The target was a HEAT repeat protein from Catenibacillus scindens, with the sequence: MSKLDKVQKVVHKGKVHELVKLTQDKEEEIRMAAVSGLGEVGGDDGFNALIALLESEDEEIKIAAVKALAIVNNDHAETHLRYLMEHDSNPKIQEAIRKSLSILSKSSH

The starting nanobody, numbered sequentially rather than by an antibody scheme, was: QVQLVESGGGLVQAGGSLRLSCAASGSISSGALWGWYRQAPGKQRELVAAILGRSWTEYADSVKGRFTLSRDNAKNTVYLQMNSLKPEDTAVYYCNVEDRGDYWGQGTQVTVSS

Here is the predicted structure of the unmutated complex.
């Protein structure tokens, strides 16, 4: 069983704390899958973990958290993304935020 | 290479308090996951408390309301304030940091007498 398969099992079981540990894995692919998984599991706990990951100094982690906020089911995701867009001047982060905001506006009804 | 040094363990009567400290000797990213785990004799190591960044914390159900985890980024240190201690809190307490690697302290003994 691959490590990615283990991440998907953790997502299926909804184990937020295990996903949070995996966001700190040595392997980038595992970190990215874990962050995406937090968005899939969601809930207040998953959402709050994603918000904490926006504080990361790791550009790839931050981008992954921005992307996951587009799929997490939480009414406050857009507000946090707009705040980050005003306070993070990194062009890659800005582009990721625009994409996620576009996804969120299309799914809002 | 990160070294973690725990302190603050000891013997305390039930109902008492202890404050554990864990200081890192190396650079820890602001997005690292800090945690305290404990292991009692004959039991598996279990999560006590964890903190990610400034806004995400988790506590074992058995310690909620009694234990508080805090982080001092300037000192590269986390603290576990343990109040209303019970004999079942007796264990070796380990500090853990996950920051693209898994780092553990040597552990500090906490003994709660009745």
């Amino acid at each position: 069983m691959s490590k990615l398969d283990k991440v998907q099992k953790v997502v299926h079981k909804g184990k937020v704390h295990e996903l949070v540990k995996l966001t700190q894995d040595k392997e980038e692919e595992i970190r990215m899958a874990a962050v995406s998984g937090l968005g899939e599991v969601g809930g207040d706990d998953g959402f709050n973990a994603l918000i904490a990951l926006l504080e990361s100094e790791d550009e790839e982690i931050k981008i992954a958290a921005v992307k996951a906020l587009a799929i997490v089911n939480n009414d406050h995701a857009e507000t946090h993304l707009r705040y980050l867009m005003e306070h993070d001047s990194n062009p890659k982060i800005q582009e990721a935020i625009r994409k996620s905001l576009s996804i969120l506006s299309k799914s809002s009804h | 290479q990160v070294q973690l040094v725990e302190s603050g363990g000891g013997l305390v009567q039930a109902g008492g308090s202890l404050r554990l400290s864990c200081a890192a000797s190396g650079s820890i990213s602001s997005g690292a996951l800090w945690g305290w785990y404990r292991q009692a004799p004959g039991k598996q190591r279990e999560l006590v408390a964890a903190i990610l960044g400034r806004s995400w914390t988790e506590y074992a159900d058995s310690v909620k309301g009694r234990f508080t985890l805090s982080r001092d980024n300037a000192k590269n240190t986390v603290y576990l304030q343990m109040n209303s201690l019970k004999p079942e809190d007796t264990a070796v307490y380990y500090c853990n940091v996950e920051d693209r690697g898994d780092y553990w302290g040597q552990g500090t003994q906490v003994t709660v007498s009745s």

All structures and effects on binding described here were computed, and none was measured experimentally.

The first step, p.Glu58Ile in CDR2, was predicted to impair binding relative to the starting design. The glutamate had rested against target His17. The isoleucine variant could not be placed on the target with confidence, so its contacts offered no explanation, and the starting design remained the current lead.

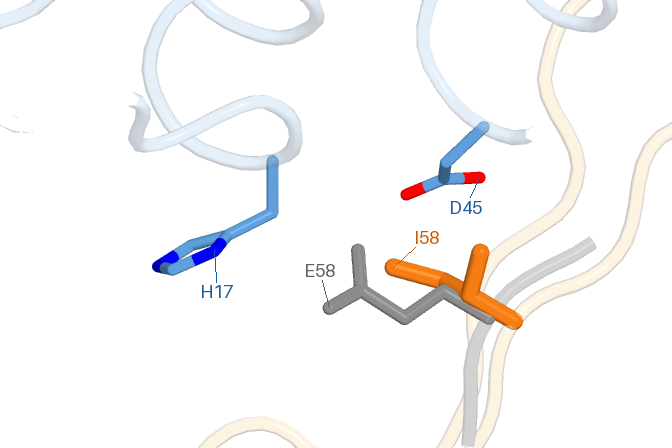
The p.Glu58Ile variant laid onto the lead's pose, with the old side chain in gray, the new one in orange, and target His17 and Asp45 in blue. Dashes in these pictures mark polar contacts in a single prediction; some don't hold up in repeat predictions, and the text doesn't count them.

The CDR2 mutation p.Trp56Ala also scored below the current lead. The tryptophan had covered a helical patch formed by target Val20, Asn48 and Ala49, and had hydrogen-bonded to target Asp45. No reliable pose emerged with alanine, whose methyl group was probably too small to cover this surface.

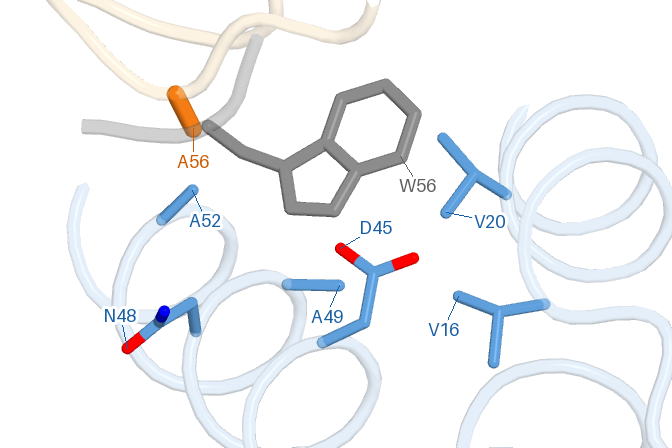
The p.Trp56Ala variant overlaid on the lead's pose, near target Val20, Asp45, Asn48 and Ala49.

In CDR1, p.Leu33Gly left predicted binding about the same. Leucine had packed against target Val20 and Lys21, whereas glycine only grazed target Gln24. Binder Tyr37 gained a hydrogen bond to target His17 and binder Asp102 a salt bridge to target Lys21, while CDR2 lost packing against target Ala52 and hydrogen bonds to target Asp45 and Glu55. Binder Glu98 also came near the like-charged target Asp25. These changes may have offset one another, and the mutation was not kept.

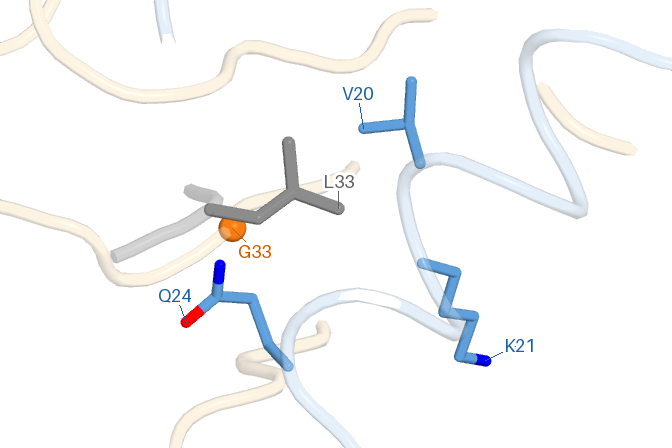
The p.Leu33Gly site with target Val20, Lys21 and Gln24.

For p.Trp56Asn, the predicted effect was strongly negative. Asparagine can donate a hydrogen bond, as tryptophan had to target Asp45, but has no broad ring to lay over target Val20 and Ala49. Its pose was uncertain, but together with the alanine result this suggested that the position depended on packing surface.

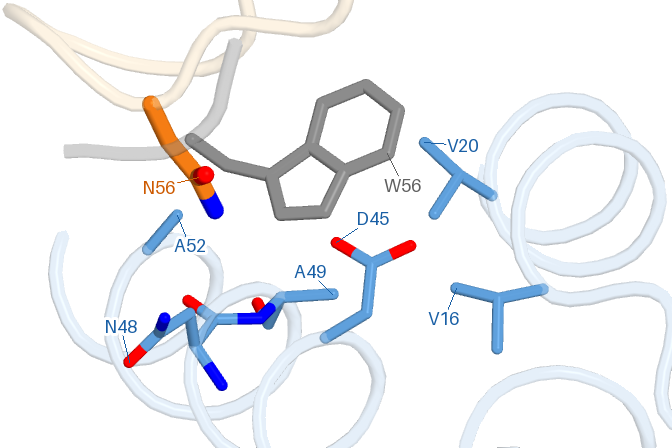
The p.Trp56Asn variant superimposed on the lead's pose, beside target Val20, Asp45, Asn48 and Ala49.

Elsewhere in CDR2, p.Leu52Thr brought a predicted loss. Leucine had lain against target Ala52 and Leu53, nonpolar neighbours on a helix. The variant gave no trustworthy binding geometry, but the shorter, more polar threonine was plausibly a poorer match for them.

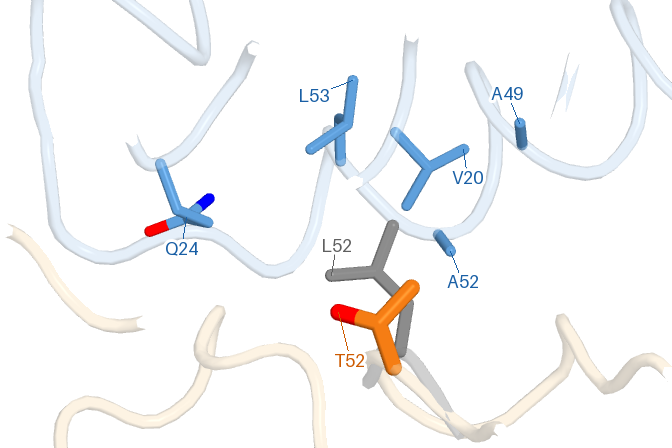
The p.Leu52Thr site with target Val20, Ala49, Ala52 and Leu53.

The p.Leu52Ile variant was likewise expected to be a weaker binder than the current lead, and its placement was unresolved. Isoleucine matches leucine in size and is similarly hydrophobic, but branches closer to the backbone. Packing against target Ala52 and Leu53 therefore seemed to depend on shape as well as nonpolar character.

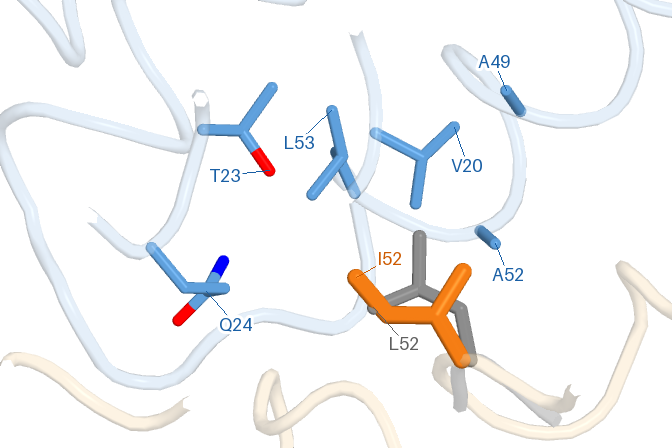
A close view of p.Leu52Ile among target Val20, Ala49, Ala52 and Leu53.

The next step, p.Ser30Thr in CDR1, scored about level with the current lead. Threonine preserved the serine's hydrogen bond to Glu57 in a target loop and added packing against that residue. Either hydroxyl side chain apparently served, and serine was retained.

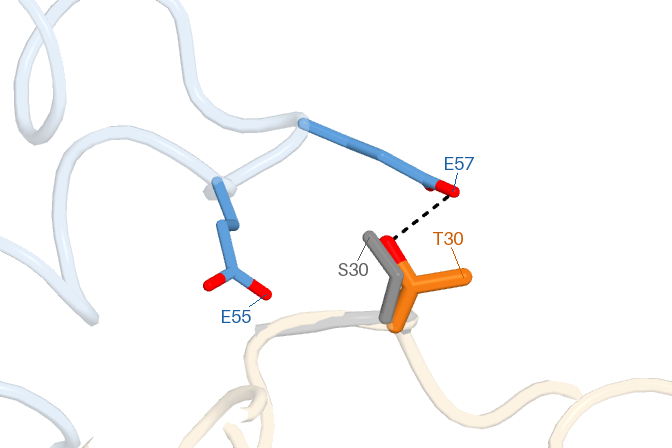
The p.Ser30Thr site beside target Glu55 and Glu57.

At the adjacent position, p.Gly31Glu was predicted to impair binding. The glycine backbone had hydrogen-bonded to target Gln24, and the variant had no dependable pose. A glutamate might have been repelled by nearby target Glu55, Glu57 and Asp58, or the loop might have needed glycine's flexibility.

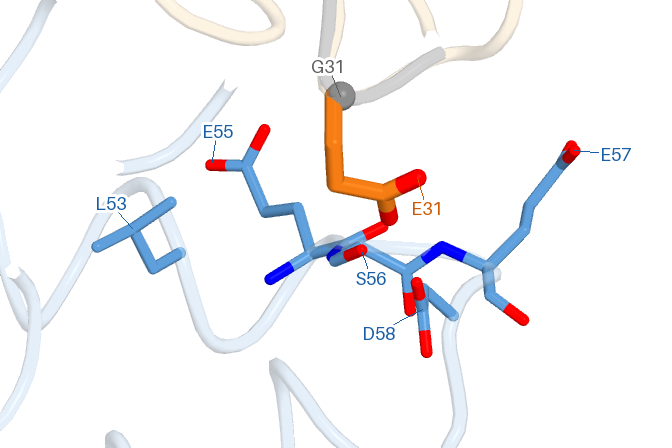
The p.Gly31Glu variant laid onto the lead's pose, near target Glu55, Glu57 and Asp58.

With p.Leu52Asn, the nanobody scored far below the current lead. No convincing complex was obtained, but asparagine would have presented a polar amide to target Ala52 and Leu53 in place of leucine's hydrocarbon. Burying an amide without hydrogen-bond partners is costly, which could explain why it fared worse than threonine or isoleucine.

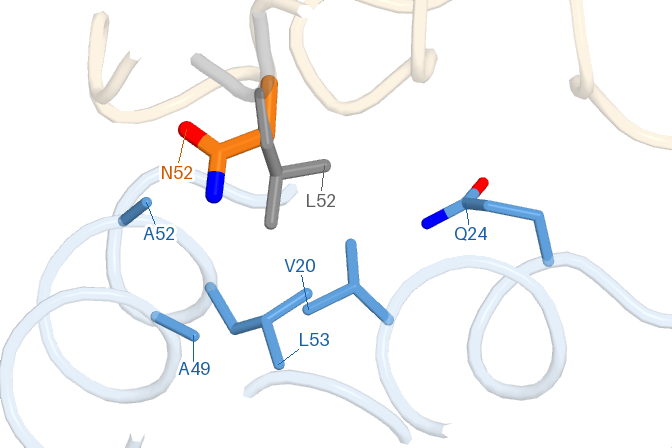
The p.Leu52Asn variant overlaid on the lead's pose, with target Val20, Ala49, Ala52 and Leu53.

The predicted effect of p.Leu52Met was neutral. Methionine kept the contact with target Leu53 and exchanged target Ala52 for Val20 and Ala49. Its flexible, unbranched, nonpolar chain presumably adapted to the patch in a way that isoleucine could not. Leucine stayed, and the starting design was still the current lead.

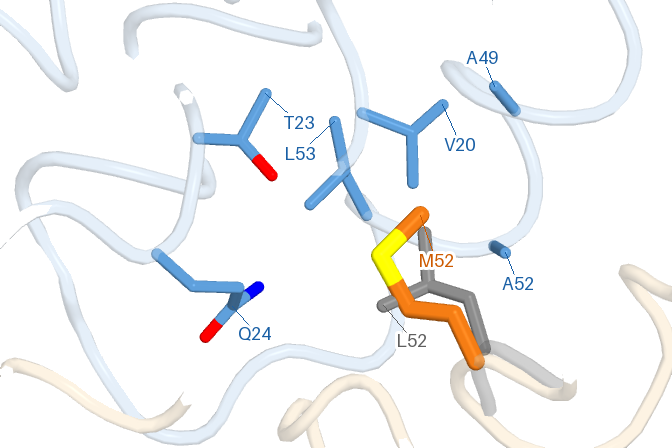
The p.Leu52Met site among target Val20, Ala49, Ala52 and Leu53.

In CDR3, p.Glu98Asn produced a large predicted gain. Glutamate had packed against target Lys21 and Gln24 and formed a salt bridge with the lysine. Asparagine kept the packing without the bridge, and the binder's framework residue Tyr37 gained a hydrogen bond to target His17. The charge may have cost more than the bridge repaid, through loss of surrounding water or proximity to target Asp25. This variant became the current lead.

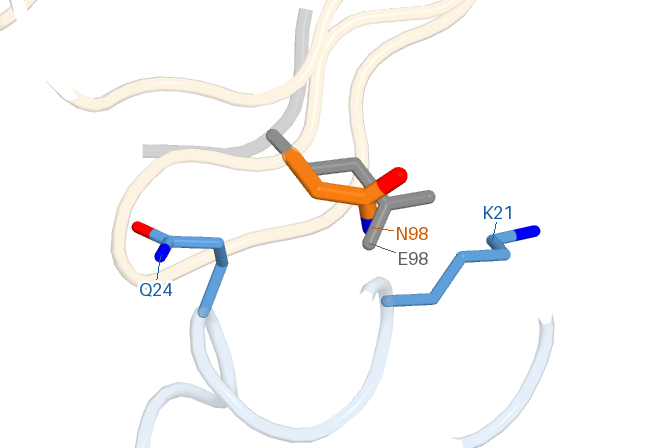
The p.Glu98Asn site with target Lys21 and Gln24.

On that background, p.Trp56Tyr was predicted to improve binding. Like tryptophan in the current lead, tyrosine lay against target Val20, Asp45, Asn48 and Ala49, although the hydrogen bonds to Asp45 disappeared. Binder Ser55 newly met target Ile51 and Ala52, while binder Leu52 lost a contact with target Val20. Given the alanine and asparagine results, an aromatic face appeared more important here than hydrogen bonding to the aspartate. The mutation was carried forward with p.Glu98Asn.

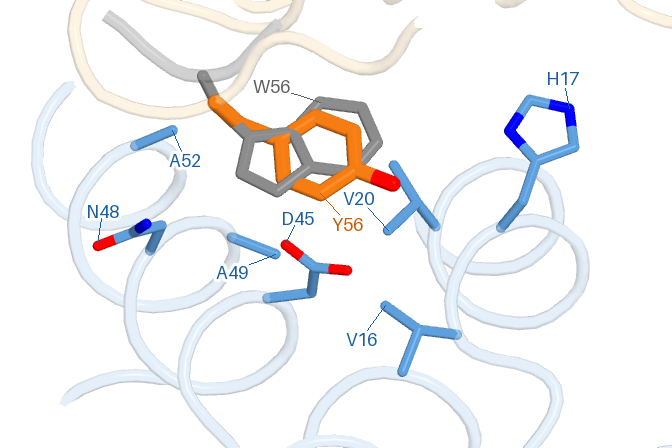
A close view of p.Trp56Tyr with target Val20, Asp45, Asn48 and Ala49.

The CDR2 mutation p.Arg54Leu gave a large predicted loss. Arginine had packed against target Glu55 and made a backbone hydrogen bond to it, whereas leucine hardly reached it. Binder Ser55 lost its packing and binder Tyr56 lost target Val20, although binder Leu52 regained that contact. A long, positive side chain beside the acidic residue may have helped to seat the whole loop.

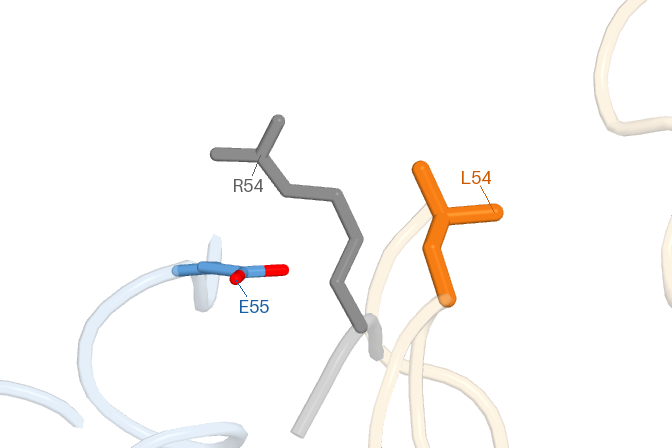
The p.Arg54Leu site beside target Glu55.

At the same position, p.Arg54Lys made no appreciable difference to predicted binding. Lysine reproduced both the packing and the backbone hydrogen bond with target Glu55, supporting the inference that length and positive charge were what mattered. The current lead kept its arginine.

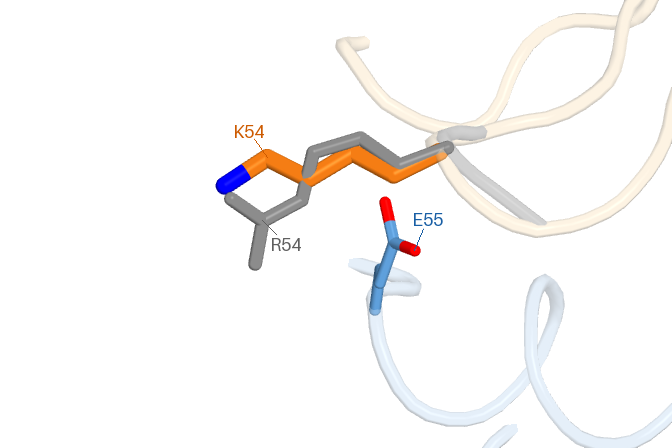
The p.Arg54Lys site beside target Glu55.

The CDR3 variant p.Gly101Trp scored below the current lead. Glycine had formed a backbone-to-backbone hydrogen bond with target Gln24, but tryptophan only brushed target Gln24 and Lys26. The bulky residue probably disturbed the close approach of the main chains. A backbone hydrogen bond from binder Gly31 to target Gln24 and packing of binder Tyr56 against target Val16 appeared but did not compensate.

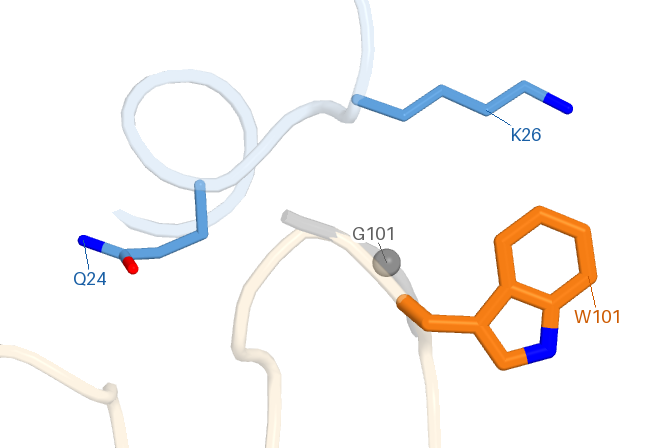
The p.Gly101Trp site with target Gln24 and Lys26.

Predicted binding was essentially unchanged by p.Ala32Asn in CDR1, which was not adopted. Both residues made only marginal contact with target Gln24. Binder Leu52 gained packing against target Val20 and Ala49, perhaps balancing the loss of binder Ser55's packing and of the backbone hydrogen bond between binder Arg54 and target Glu55.

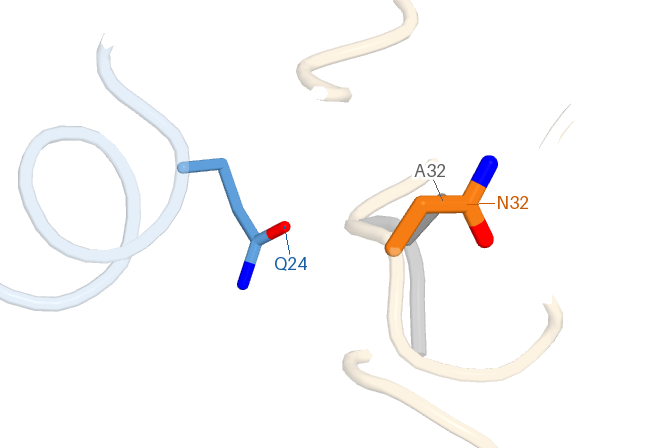
A close view of p.Ala32Asn near target Gln24.

Back in CDR3, p.Asn98Ser scored on a par with the current lead. Serine kept the asparagine's packing against target Gln24 and hydrogen-bonded to target Lys21. Binder Asn96 also gained a hydrogen bond to that lysine, and the backbone of binder Gly31 bonded to target Gln24. The lack of a further gain suggested that the earlier benefit at this position came mainly from replacing glutamate with a smaller, neutral residue. Asparagine was retained.

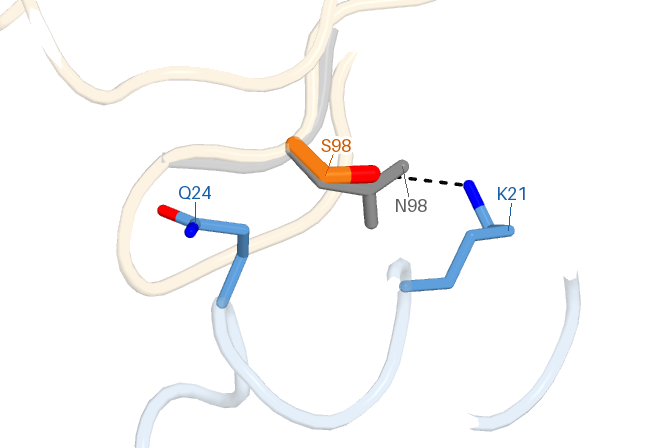
The p.Asn98Ser site with target Lys21 and Gln24.

The mutation p.Glu58Ile, now made alongside p.Glu98Asn and p.Trp56Tyr, was expected to yield a stronger binder. Isoleucine gave up the glutamate's hydrogen bond to target His17 but still packed against it. That histidine also gained packing from binder Leu33 and a hydrogen bond from binder Tyr56. Since the same mutation had been unfavorable in the starting design, its effect depended on context. The tyrosine was a plausible partner, but no variant separated its role from that of Asn98. This design became the current lead.

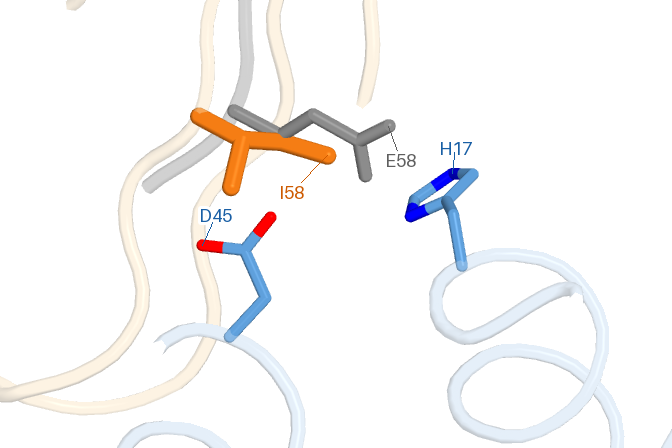
The p.Glu58Ile site with target His17 and Asp45.

In CDR2, p.Leu52Glu was predicted to impair binding severely and was discarded. Leucine had still been resting against target Ala52 and Leu53, and the variant could not be positioned reliably. A carboxylate was presumably ill suited to this nonpolar patch, consistent with the other polar replacements.

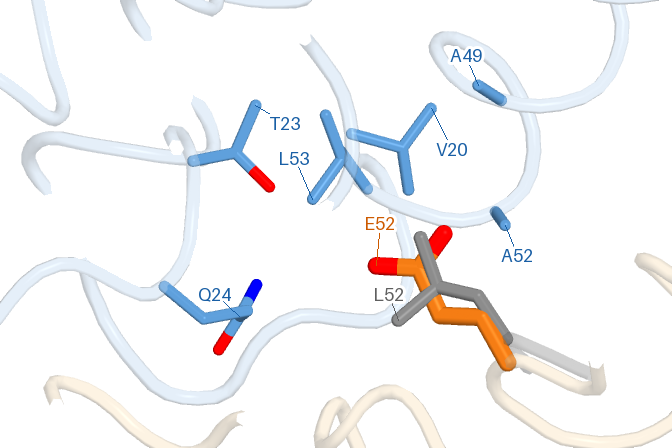
The p.Leu52Glu variant superimposed on the lead's pose, near target Val20, Ala49, Ala52 and Leu53.

The best design overall combined p.Trp56Tyr, p.Glu58Ile and p.Glu98Asn, scored far above the starting nanobody and had a confidently predicted interface. Its sequence was: QVQLVESGGGLVQAGGSLRLSCAASGSISSGALWGWYRQAPGKQRELVAAILGRSYTIYADSVKGRFTLSRDNAKNTVYLQMNSLKPEDTAVYYCNVNDRGDYWGQGTQVTVSS

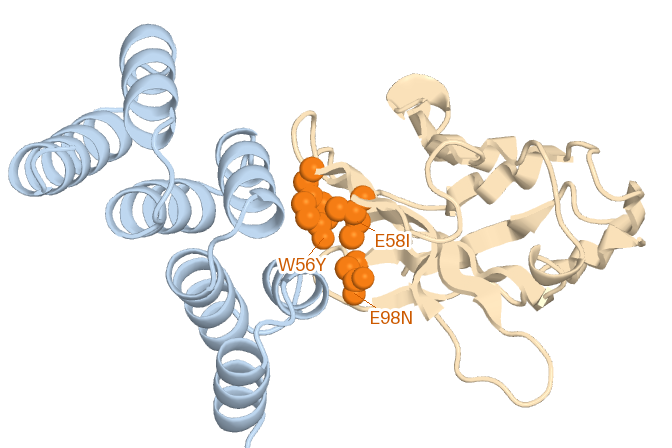
The whole final complex, with the target in pale blue, the binder in pale orange and the side chains that differ from the start as orange spheres.

Taken together, the predictions favored a binder whose CDR2 covered the target's helical surface around Val20, Ala49, Ala52 and Leu53. Binder position 52 called for leucine or methionine, position 56 for an aromatic ring, preferably tyrosine, and position 54 for arginine or lysine beside target Glu55. Isoleucine at binder position 58 was favored against target His17 once Tyr56 and Asn98 were present. In CDR3, the preference was for neutral asparagine or serine at position 98, facing target Lys21 and Gln24. Binder Arg100, which paired with the backbone of target Gln24 and formed a salt bridge with target Asp58, was never varied. Binder positions 30, 32 and 33 tolerated the replacements tried.

The predictions disfavored polar, acidic or beta-branched residues at binder position 52, small residues at 56, leucine at 54 and glutamate at 98, despite its salt bridge. They also favored keeping binder Gly31 and Gly101, near target Gln24, over the larger residues tried in their place.